# Mutations in a minibinder against an HD domain-containing protein

The binder covered a largely helical surface of an HD domain-containing protein from the PVC group, where histidines and acidic side chains lay alongside aromatic and aliphatic ones. The 63-residue minibinder met this surface mainly through its first and third helices.

Target sequence: MSIRNSISDSMKAYFGTDLRRINHALKVLEYSEEILKKEKADRDIVIAAAILHDIGIPNAEKKYNSASGKYQEIEGPPVARRIMDQLEIQSKVSDHVCRIIANHHSGKNIDTPEFRIIWDADLLVNIPEEMDLSDKNSIKAFVDNVFRTKTGKNIARNSFN

Starting binder sequence: MSSRLVDKAKAYNGEDLEEFKKEFKAKKKEYRKKNGGKGPSDLTLFFMFFAEFINEQKAKKKQ

This is the structural model for those sequences.
């Protein structure tokens, strides 16, 4: 079973009936794979991070009654590491994935190609969920200044023109 | 207000974030006053004013 399928199955089992969280993670994975076609990065790190980046949400909600980004960044890495260790993922991959998850809202203390891909892929999913798509000026300003890959920016420009 | 995009916009420029926070509060108050309390959500106003703030900063640098 591929790393993509194994980690996806573990993520689905962890979220259970929370189809919104599952579908969000899979959309981020799809954008991440699209960006990987044109950006040089470690595919295994990107795939694992895309699938697992929100894995901290259930514990954050349970422990703090909040899915605030700082709580997700605290709670995500231990859950992601347990999943990846059970799947015998190499520590080089799992260490970097945990660093991505620990910073996936704040965007600080990491600036790797893999992190930049996850950052942009998550933005691409969230824009239609959170922004008024008729407000082209706001979208353009956000895309031009907040995205961290050339490919992610181009996808956003083509998708939300 | 809790938003993934707001969190990531805040990471854009740490030095200018405090200036933007102050301006957002004032601009939201002014917008609500001018429009009789009607208008888009706070989240929509955030992105409108974020865009305005960025464009103003770029215009200042060009001069």
């Amino acid at each position: 079973m591929s790393i993509r399928n194994s980690i996806s199955d573990s993520m689905k089992a962890y979220f259970g009936t929370d189809l919104r969280r599952i579908n969000h993670a899979l959309k981020v994975l799809e954008y991440s794979e699209e960006i990987l076609k044109k950006e040089k990065a470690d595919r295994d790190i990107v795939i694992a991070a895309a699938i697992l980046h929100d894995i901290g949400i259930p514990n954050a909600e349970k422990k703090y009654n909040s899915a605030s980004g700082k709580y997700q960044e605290i709670e995500g890495p231990p859950v992601a590491r347990r999943i990846m260790d059970q799947l015998e993922i190499q520590s080089k991959v799992s260490d970097h994935v945990c660093r991505i998850i620990a910073n996936h809202h704040s965007g600080k203390n990491i600036d790797t190609p893999e992190f930049r891909i996850i950052w942009d892929a998550d933005l691409l999913v969230n824009i239609p969920e959170e922004m008024d798509l008729s407000d082209k000026n706001s979208i353009k300003a956000f895309v031009d200044n907040v995205f961290r890959t050339k490919t992610g920016k181009n996808i956003a420009r083509n998708s939300f023109n | 207000m809790s938003s993934r995009l707001v969190d990531k916009a805040k990471a854009y420029n740490g030095e200018d974030l405090e200036e933007f926070k102050k301006e957002f509060k004032a601009k939201k108050k002014e917008y609500r006053k001018k429009n009789g309390g009607k208008g888009p959500s706070d989240l929509t106003l955030f992105f409108m004013f974020f865009a305005e703030f960025i464009n103003e900063q770029k215009a200042k640098k060009k001069q």

All structures and outcomes were computed, and none was measured experimentally. Each trial placed one mutation in the current lead, initially the starting binder, and was compared with that lead.

## Trial 1: Leu5→Trp

Binder Leu5, in helix 1, nestled among target Leu123, Asn126, Ile127, Glu130, Met131 and Phe142, with its backbone hydrogen-bonded to Glu130. Leu5→Trp yielded a far looser predicted binder. No reliable complex could be modelled, probably because the indole was too bulky for this enclosed site.

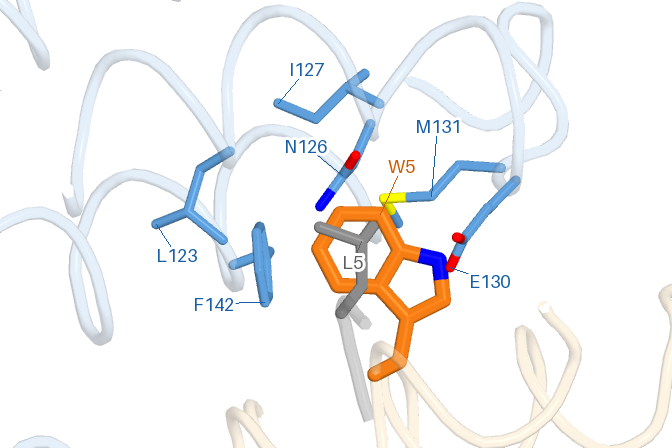
Leu5→Trp near target Leu123, Glu130, Met131 and Phe142, with the old side chain gray, the new one orange and target residues blue. Only one of the repeated predictions is pictured each time, with dashes for its possible hydrogen bonds; a bond that most other predictions lack is treated as absent in the text.

## Trial 2: Asp7→Lys

Binder Asp7, in helix 1, formed a hydrogen bond with target His105. With Asp7→Lys, predicted binding appeared diminished. Lysine only grazed target Ser68, Gly69 and His105, although binder Ala9 reached target Phe142. Losing the carboxylate as a hydrogen-bond acceptor was the likely cost.

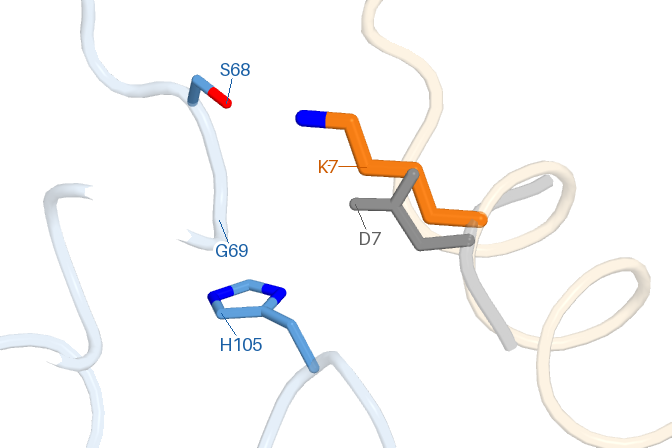
Asp7→Lys with target Ser68, Gly69 and His105.

## Trial 3: Lys8→Trp

Binder Lys8, in helix 1, lay against target Trp119 and Leu123, hydrogen-bonded to the Trp119 backbone and formed a salt bridge with target Asp122. For Lys8→Trp, the computed verdict was strongly unfavorable. The binder's placement became uncertain, presumably because a rigid, neutral ring could replace neither the slender chain nor its charge.

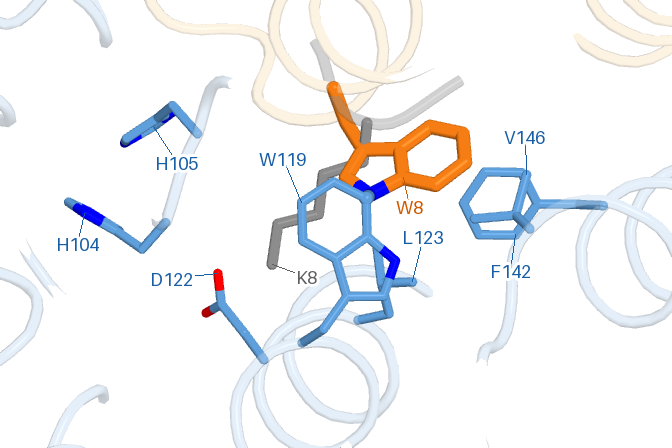
Lys8→Trp with target Trp119, Asp122 and Leu123.

## Trial 4: Ala51→Asp

Binder Ala51, in helix 3, rested against target Ser138. Ala51→Asp sent predicted binding sharply downward. No dependable binding arrangement emerged, suggesting that this close approach could not accommodate a larger, charged group.

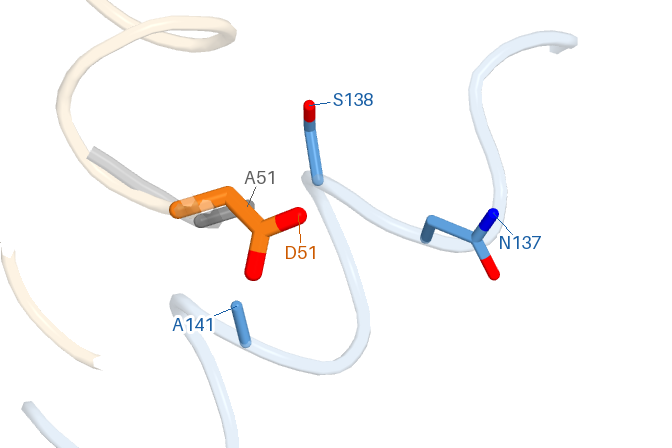
Ala51→Asp with target Asn137, Ser138 and Ala141.

## Trial 5: Leu43→Asp

Binder Leu43, in helix 3, leaned on target Glu130. Leu43→Asp was evaluated, and the prediction was unfavorable. Aspartate made no lasting contact, and binder Phe50 lost its packing with target Phe142. A short acidic side chain probably offered little nonpolar surface and repelled the glutamate.

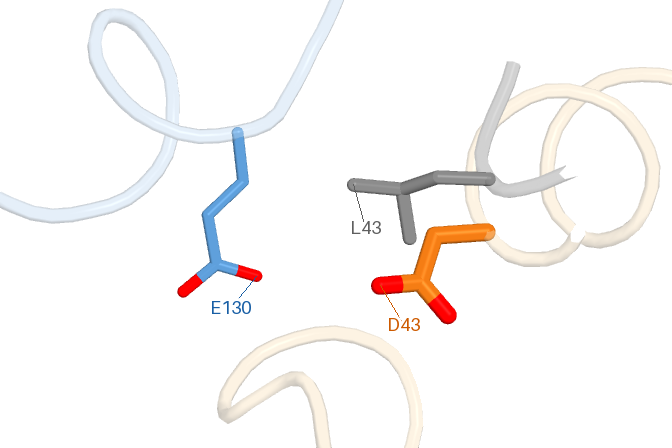
Leu43→Asp with target Glu130.

## Trial 6: Tyr12→Met

Binder Tyr12, in the loop after helix 1, touched target Asn145. Tyr12→Met yielded a tighter predicted binder, which became the current lead. The Met12 backbone hydrogen-bonded to target Lys108. Binder Ile54 now met target Asn145, while binder Lys58 lost its hydrogen bond to that residue. The flexible methionine may have let the loop and helix 3 settle more comfortably.

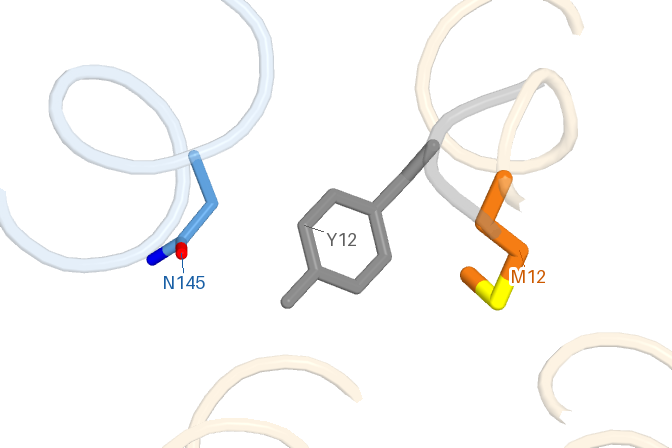
Tyr12→Met with target Asn145.

## Trial 7: Lys8→Arg

In the Met12 lead, binder Lys8 still engaged target Trp119, Asp122 and Leu123. With Lys8→Arg, modelled binding appeared greatly diminished. Arginine kept the salt bridge and packing, and exchanged the hydrogen bond to the Trp119 backbone for bonds to target His105 and the His104 backbone. These contacts did not explain the loss, though the broad guanidinium group may have fitted poorly.

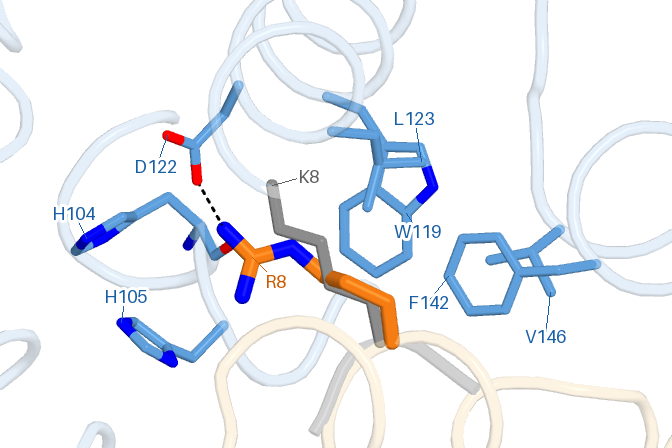
Lys8→Arg with target His104, His105, Trp119 and Asp122.

## Trial 8: Phe50→Ile

Binder Phe50, in helix 3, covered target Phe142 and Val146. The computed verdict on Phe50→Ile was strongly unfavorable. The complex could not be modelled with confidence. The shorter, branched isoleucine probably could not cover this hydrophobic patch as the ring had.

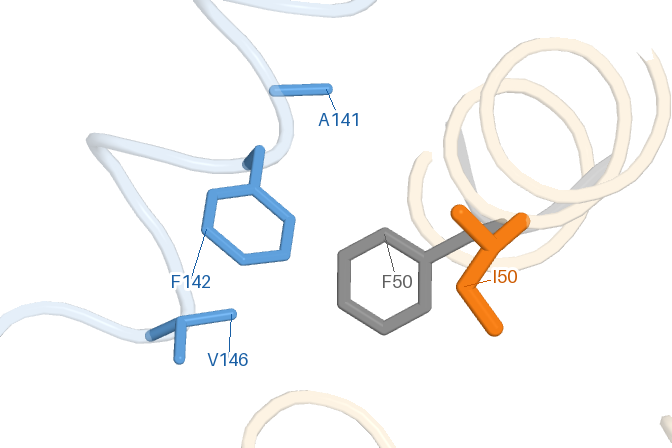
Phe50→Ile with target Ala141, Phe142 and Val146.

## Trial 9: Lys58→Ser

Binder Lys58, in helix 3, only brushed target Asn145 in the current lead. Lys58→Ser moved predicted binding downward. Serine had no persistent contact, although binder Ala51 gained packing with target Asn137 and Ser138, and binder Asn55 hydrogen-bonded to Asn137. The contacts offered no clear explanation, but serine's lower helix propensity may have contributed.

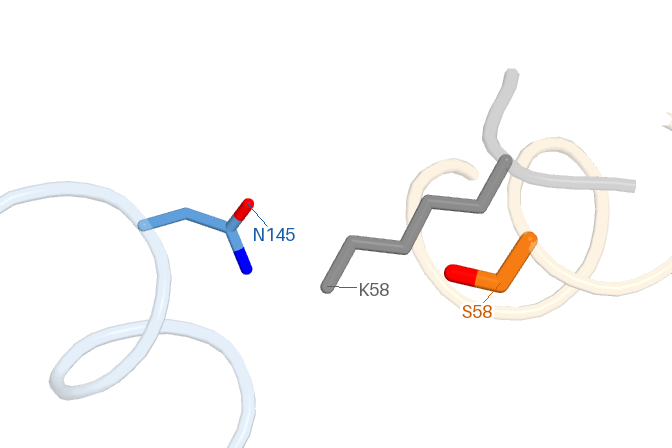
Lys58→Ser with target Asn145.

## Trial 10: Ala11→Gly

Binder Ala11, in the loop after helix 1, sat against target Trp119. Ala11→Gly was assessed, and the computed call was unfavorable. Glycine lost that contact and only skimmed target Ser106. Removing the methyl group likely uncovered part of the indole and loosened the loop.

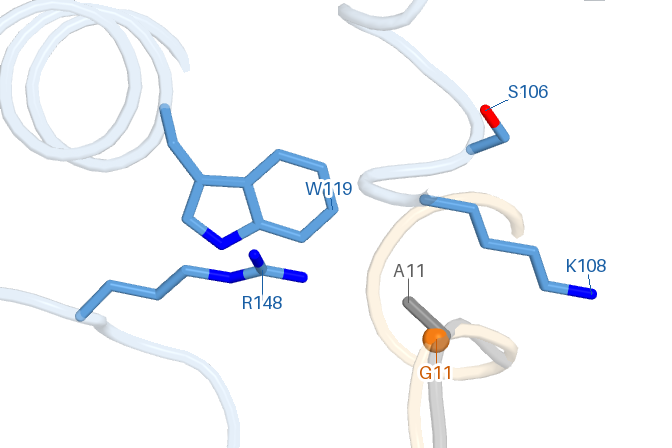
Ala11→Gly with target Ser106 and Trp119.

## Trial 11: Ile54→His

Binder Ile54, in helix 3, lay against target Asn145. Ile54→His gave a much looser predicted binder. Histidine contacted target Ala141 and Asn145 and hydrogen-bonded to the latter, which binder Phe50 also reached. However, binder Leu43 left target Glu130, and binder Lys58 approached the like-charged target Lys140. The polar ring may have displaced helix 3 at a cost exceeding its local gains.

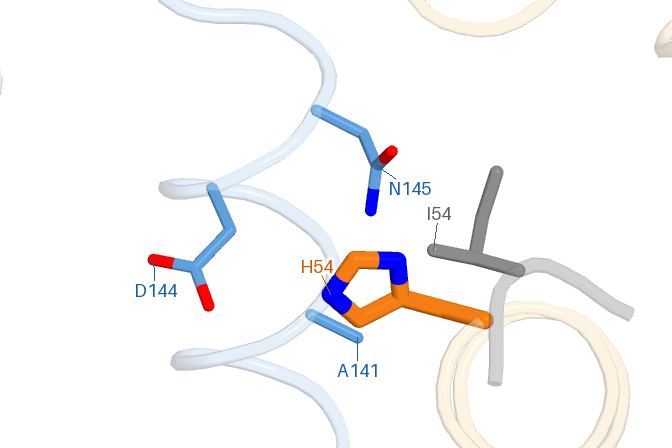
Ile54→His with target Ala141, Asp144 and Asn145.

## Trial 12: Met48→Lys

Binder Met48, in helix 3, made only glancing contact with target Asp135 and Ser138. With Met48→Lys, predicted binding appeared enhanced, and the mutation joined Met12 in the current lead. Lysine just reached Ser138, while binder Ala9 gained contact with target Phe142. A positive charge near Asp135 plausibly suited this interface edge, although no salt bridge appeared in this model.

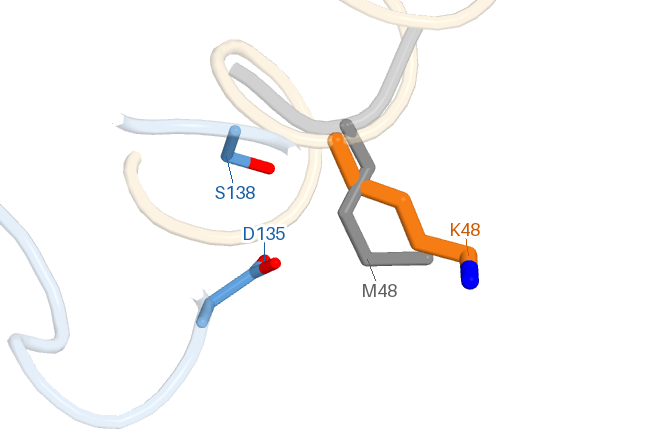
Met48→Lys with target Asp135 and Ser138.

## Trial 13: Ser3→Lys

Binder Ser3, just before helix 1, hydrogen-bonded to target Glu130. The predicted verdict on Ser3→Lys was strongly unfavorable. Despite its complementary charge, lysine scarcely met Glu130, and binder Arg4 came close to the like-charged target Arg21. The site apparently called for a short, well-placed hydrogen-bond donor.

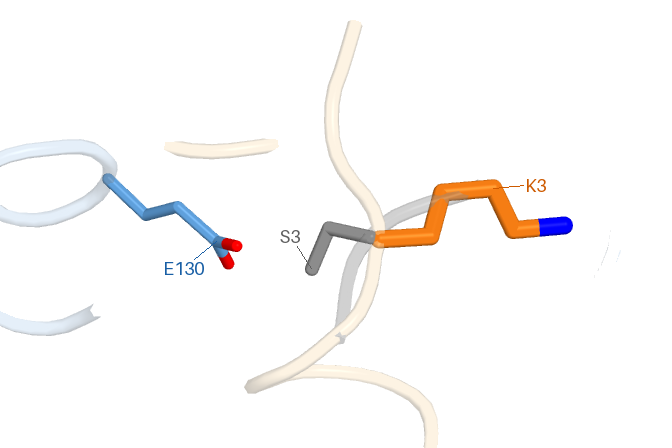
Ser3→Lys with target Glu130.

## Trial 14: Phe47→Leu

Binder Phe47, in helix 3, pressed against target Met131 and Phe142, and its backbone hydrogen-bonded to target Ser138. Phe47→Leu drove predicted binding steeply downward. Leucine kept both hydrophobic partners but lost the hydrogen bond. Binder Leu5 and Ala9 lost contact with target Leu123 and Phe142, respectively, while binder Lys8 and Ala51 gained packing with target Asp122 and Ser138. The aromatic ring probably helped seat both helices.

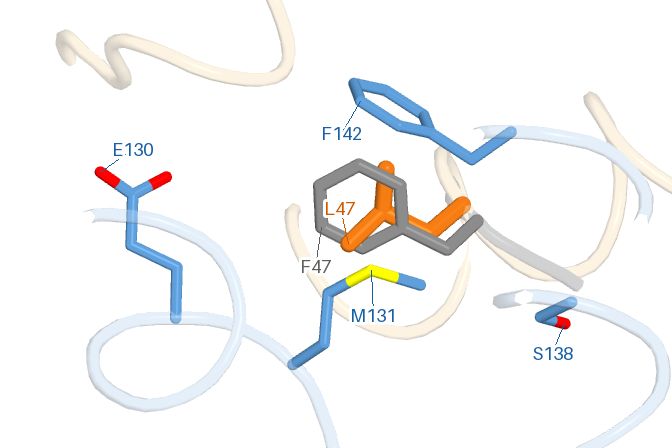
Phe47→Leu with target Met131, Ser138 and Phe142.

## Trial 15: Leu5→Ala

Binder Leu5 still occupied the site lined by target Leu123, Asn126, Ile127, Glu130, Met131 and Phe142. Leu5→Ala was evaluated, and the prediction was favorable, so it joined Met12 and Lys48 in the current lead. Alanine retained only the packing with Glu130 and Phe142 and the backbone hydrogen bond to Glu130, while binder Lys8 gained packing with target Asp122. Together with the tryptophan result, this suggested a crowded site where less bulk let helix 1 sit better.

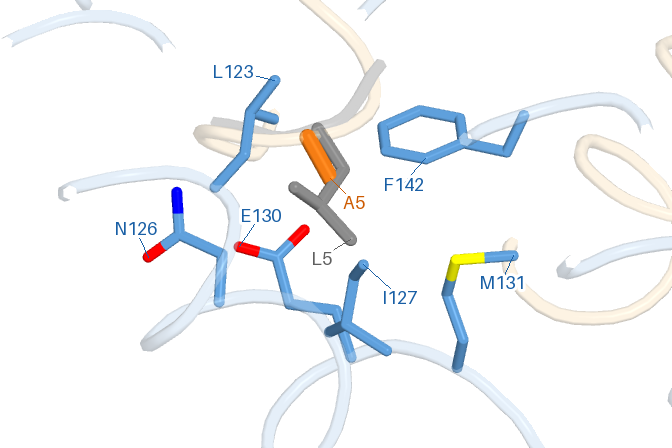
Leu5→Ala with target Leu123, Glu130, Met131 and Phe142.

## Trial 16: Lys8→Arg with Ala5 and Lys48 present

Binder Lys8 now hydrogen-bonded to the backbone of target His104, lay along target Trp119, Asp122 and Leu123, and kept its salt bridge. Lys8→Arg yielded a far looser predicted binder here too. Arginine preserved most of these interactions and added a hydrogen bond to target His105, but binder Asp7 lost its packing with that histidine. The repeated result suggested that shape mattered as well as charge.

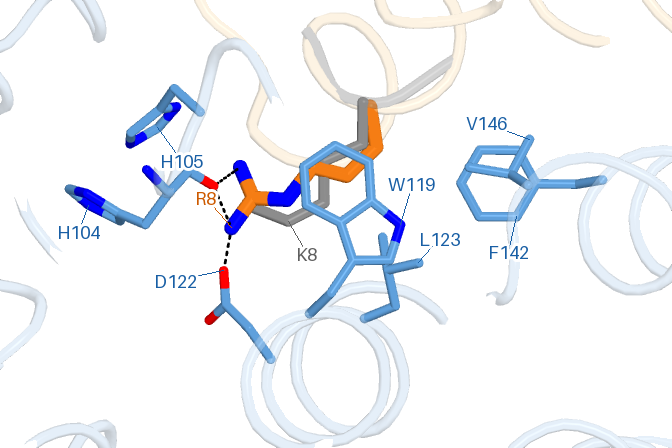
Lys8→Arg with target His104, His105, Trp119 and Asp122.

## Trial 17: Phe47→Leu with Ala5 present

Binder Phe47 now contacted target Glu130 as well as Met131 and Phe142, and kept its backbone bond to target Ser138. With Phe47→Leu, computed binding again appeared greatly diminished. Leucine held only Met131 and Phe142, and binder Ala9 lost target Phe142. Hydrophobicity alone seemed insufficient without the ring's breadth.

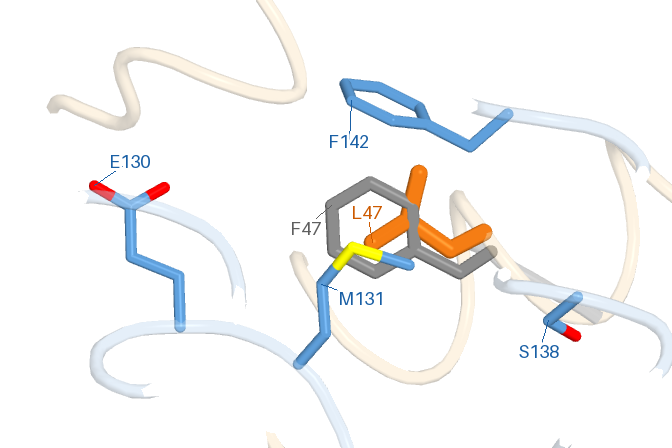
Phe47→Leu with target Glu130, Met131, Ser138 and Phe142.

## Final design

The best design carried Leu5→Ala, Tyr12→Met and Met48→Lys and was predicted to bind far better than the starting binder. In its confidently modelled interface, binder Lys48 formed a salt bridge with target Asp135, whereas binder Met12 showed no steady target contact.

Final binder sequence: MSSRAVDKAKAMNGEDLEEFKKEFKAKKKEYRKKNGGKGPSDLTLFFKFFAEFINEQKAKKKQ

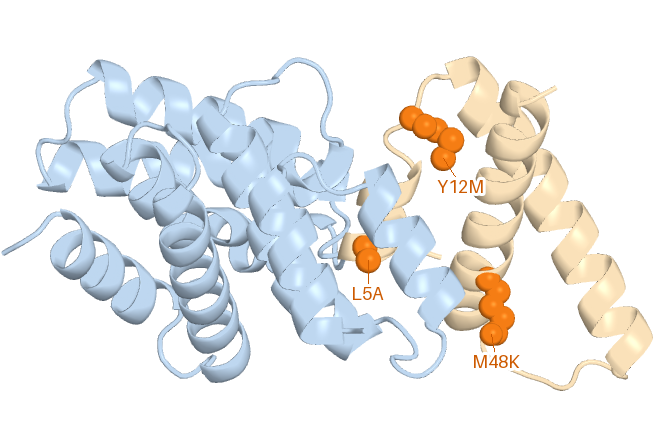
The final complex, with the target pale blue, the binder pale orange and the side chains that differ from the start as orange spheres.

## What the predictions favor for this target

In and around helix 1, the predictions favored precisely fitted polar groups: binder Ser3 for target Glu130, binder Asp7 for target His105, and binder Lys8 for target Asp122 and the neighboring Trp119 and Leu123. Binder Arg4 formed salt bridges with target Asp54 and Asp122, but was never varied. Alanine was preferred at binder positions 5 and 11, facing target Phe142 and Trp119, and methionine was preferred to tyrosine at position 12.

In helix 3, the models favored aromatic rings at binder positions 47 and 50 over target Met131, Phe142 and Val146. Nonpolar Leu43, Ala51 and Ile54 supported this part of the binder, and lysine suited its peripheral positions 48 and 58.

The predictions argued against bulk at binder position 5, lysine at 3 or 7, aspartate at 43 or 51, glycine at 11, histidine at 54 and serine at 58. Even conservative replacements of binder Lys8, Phe47 and Phe50 carried large predicted penalties, and an added hydrogen bond did not ensure a better design.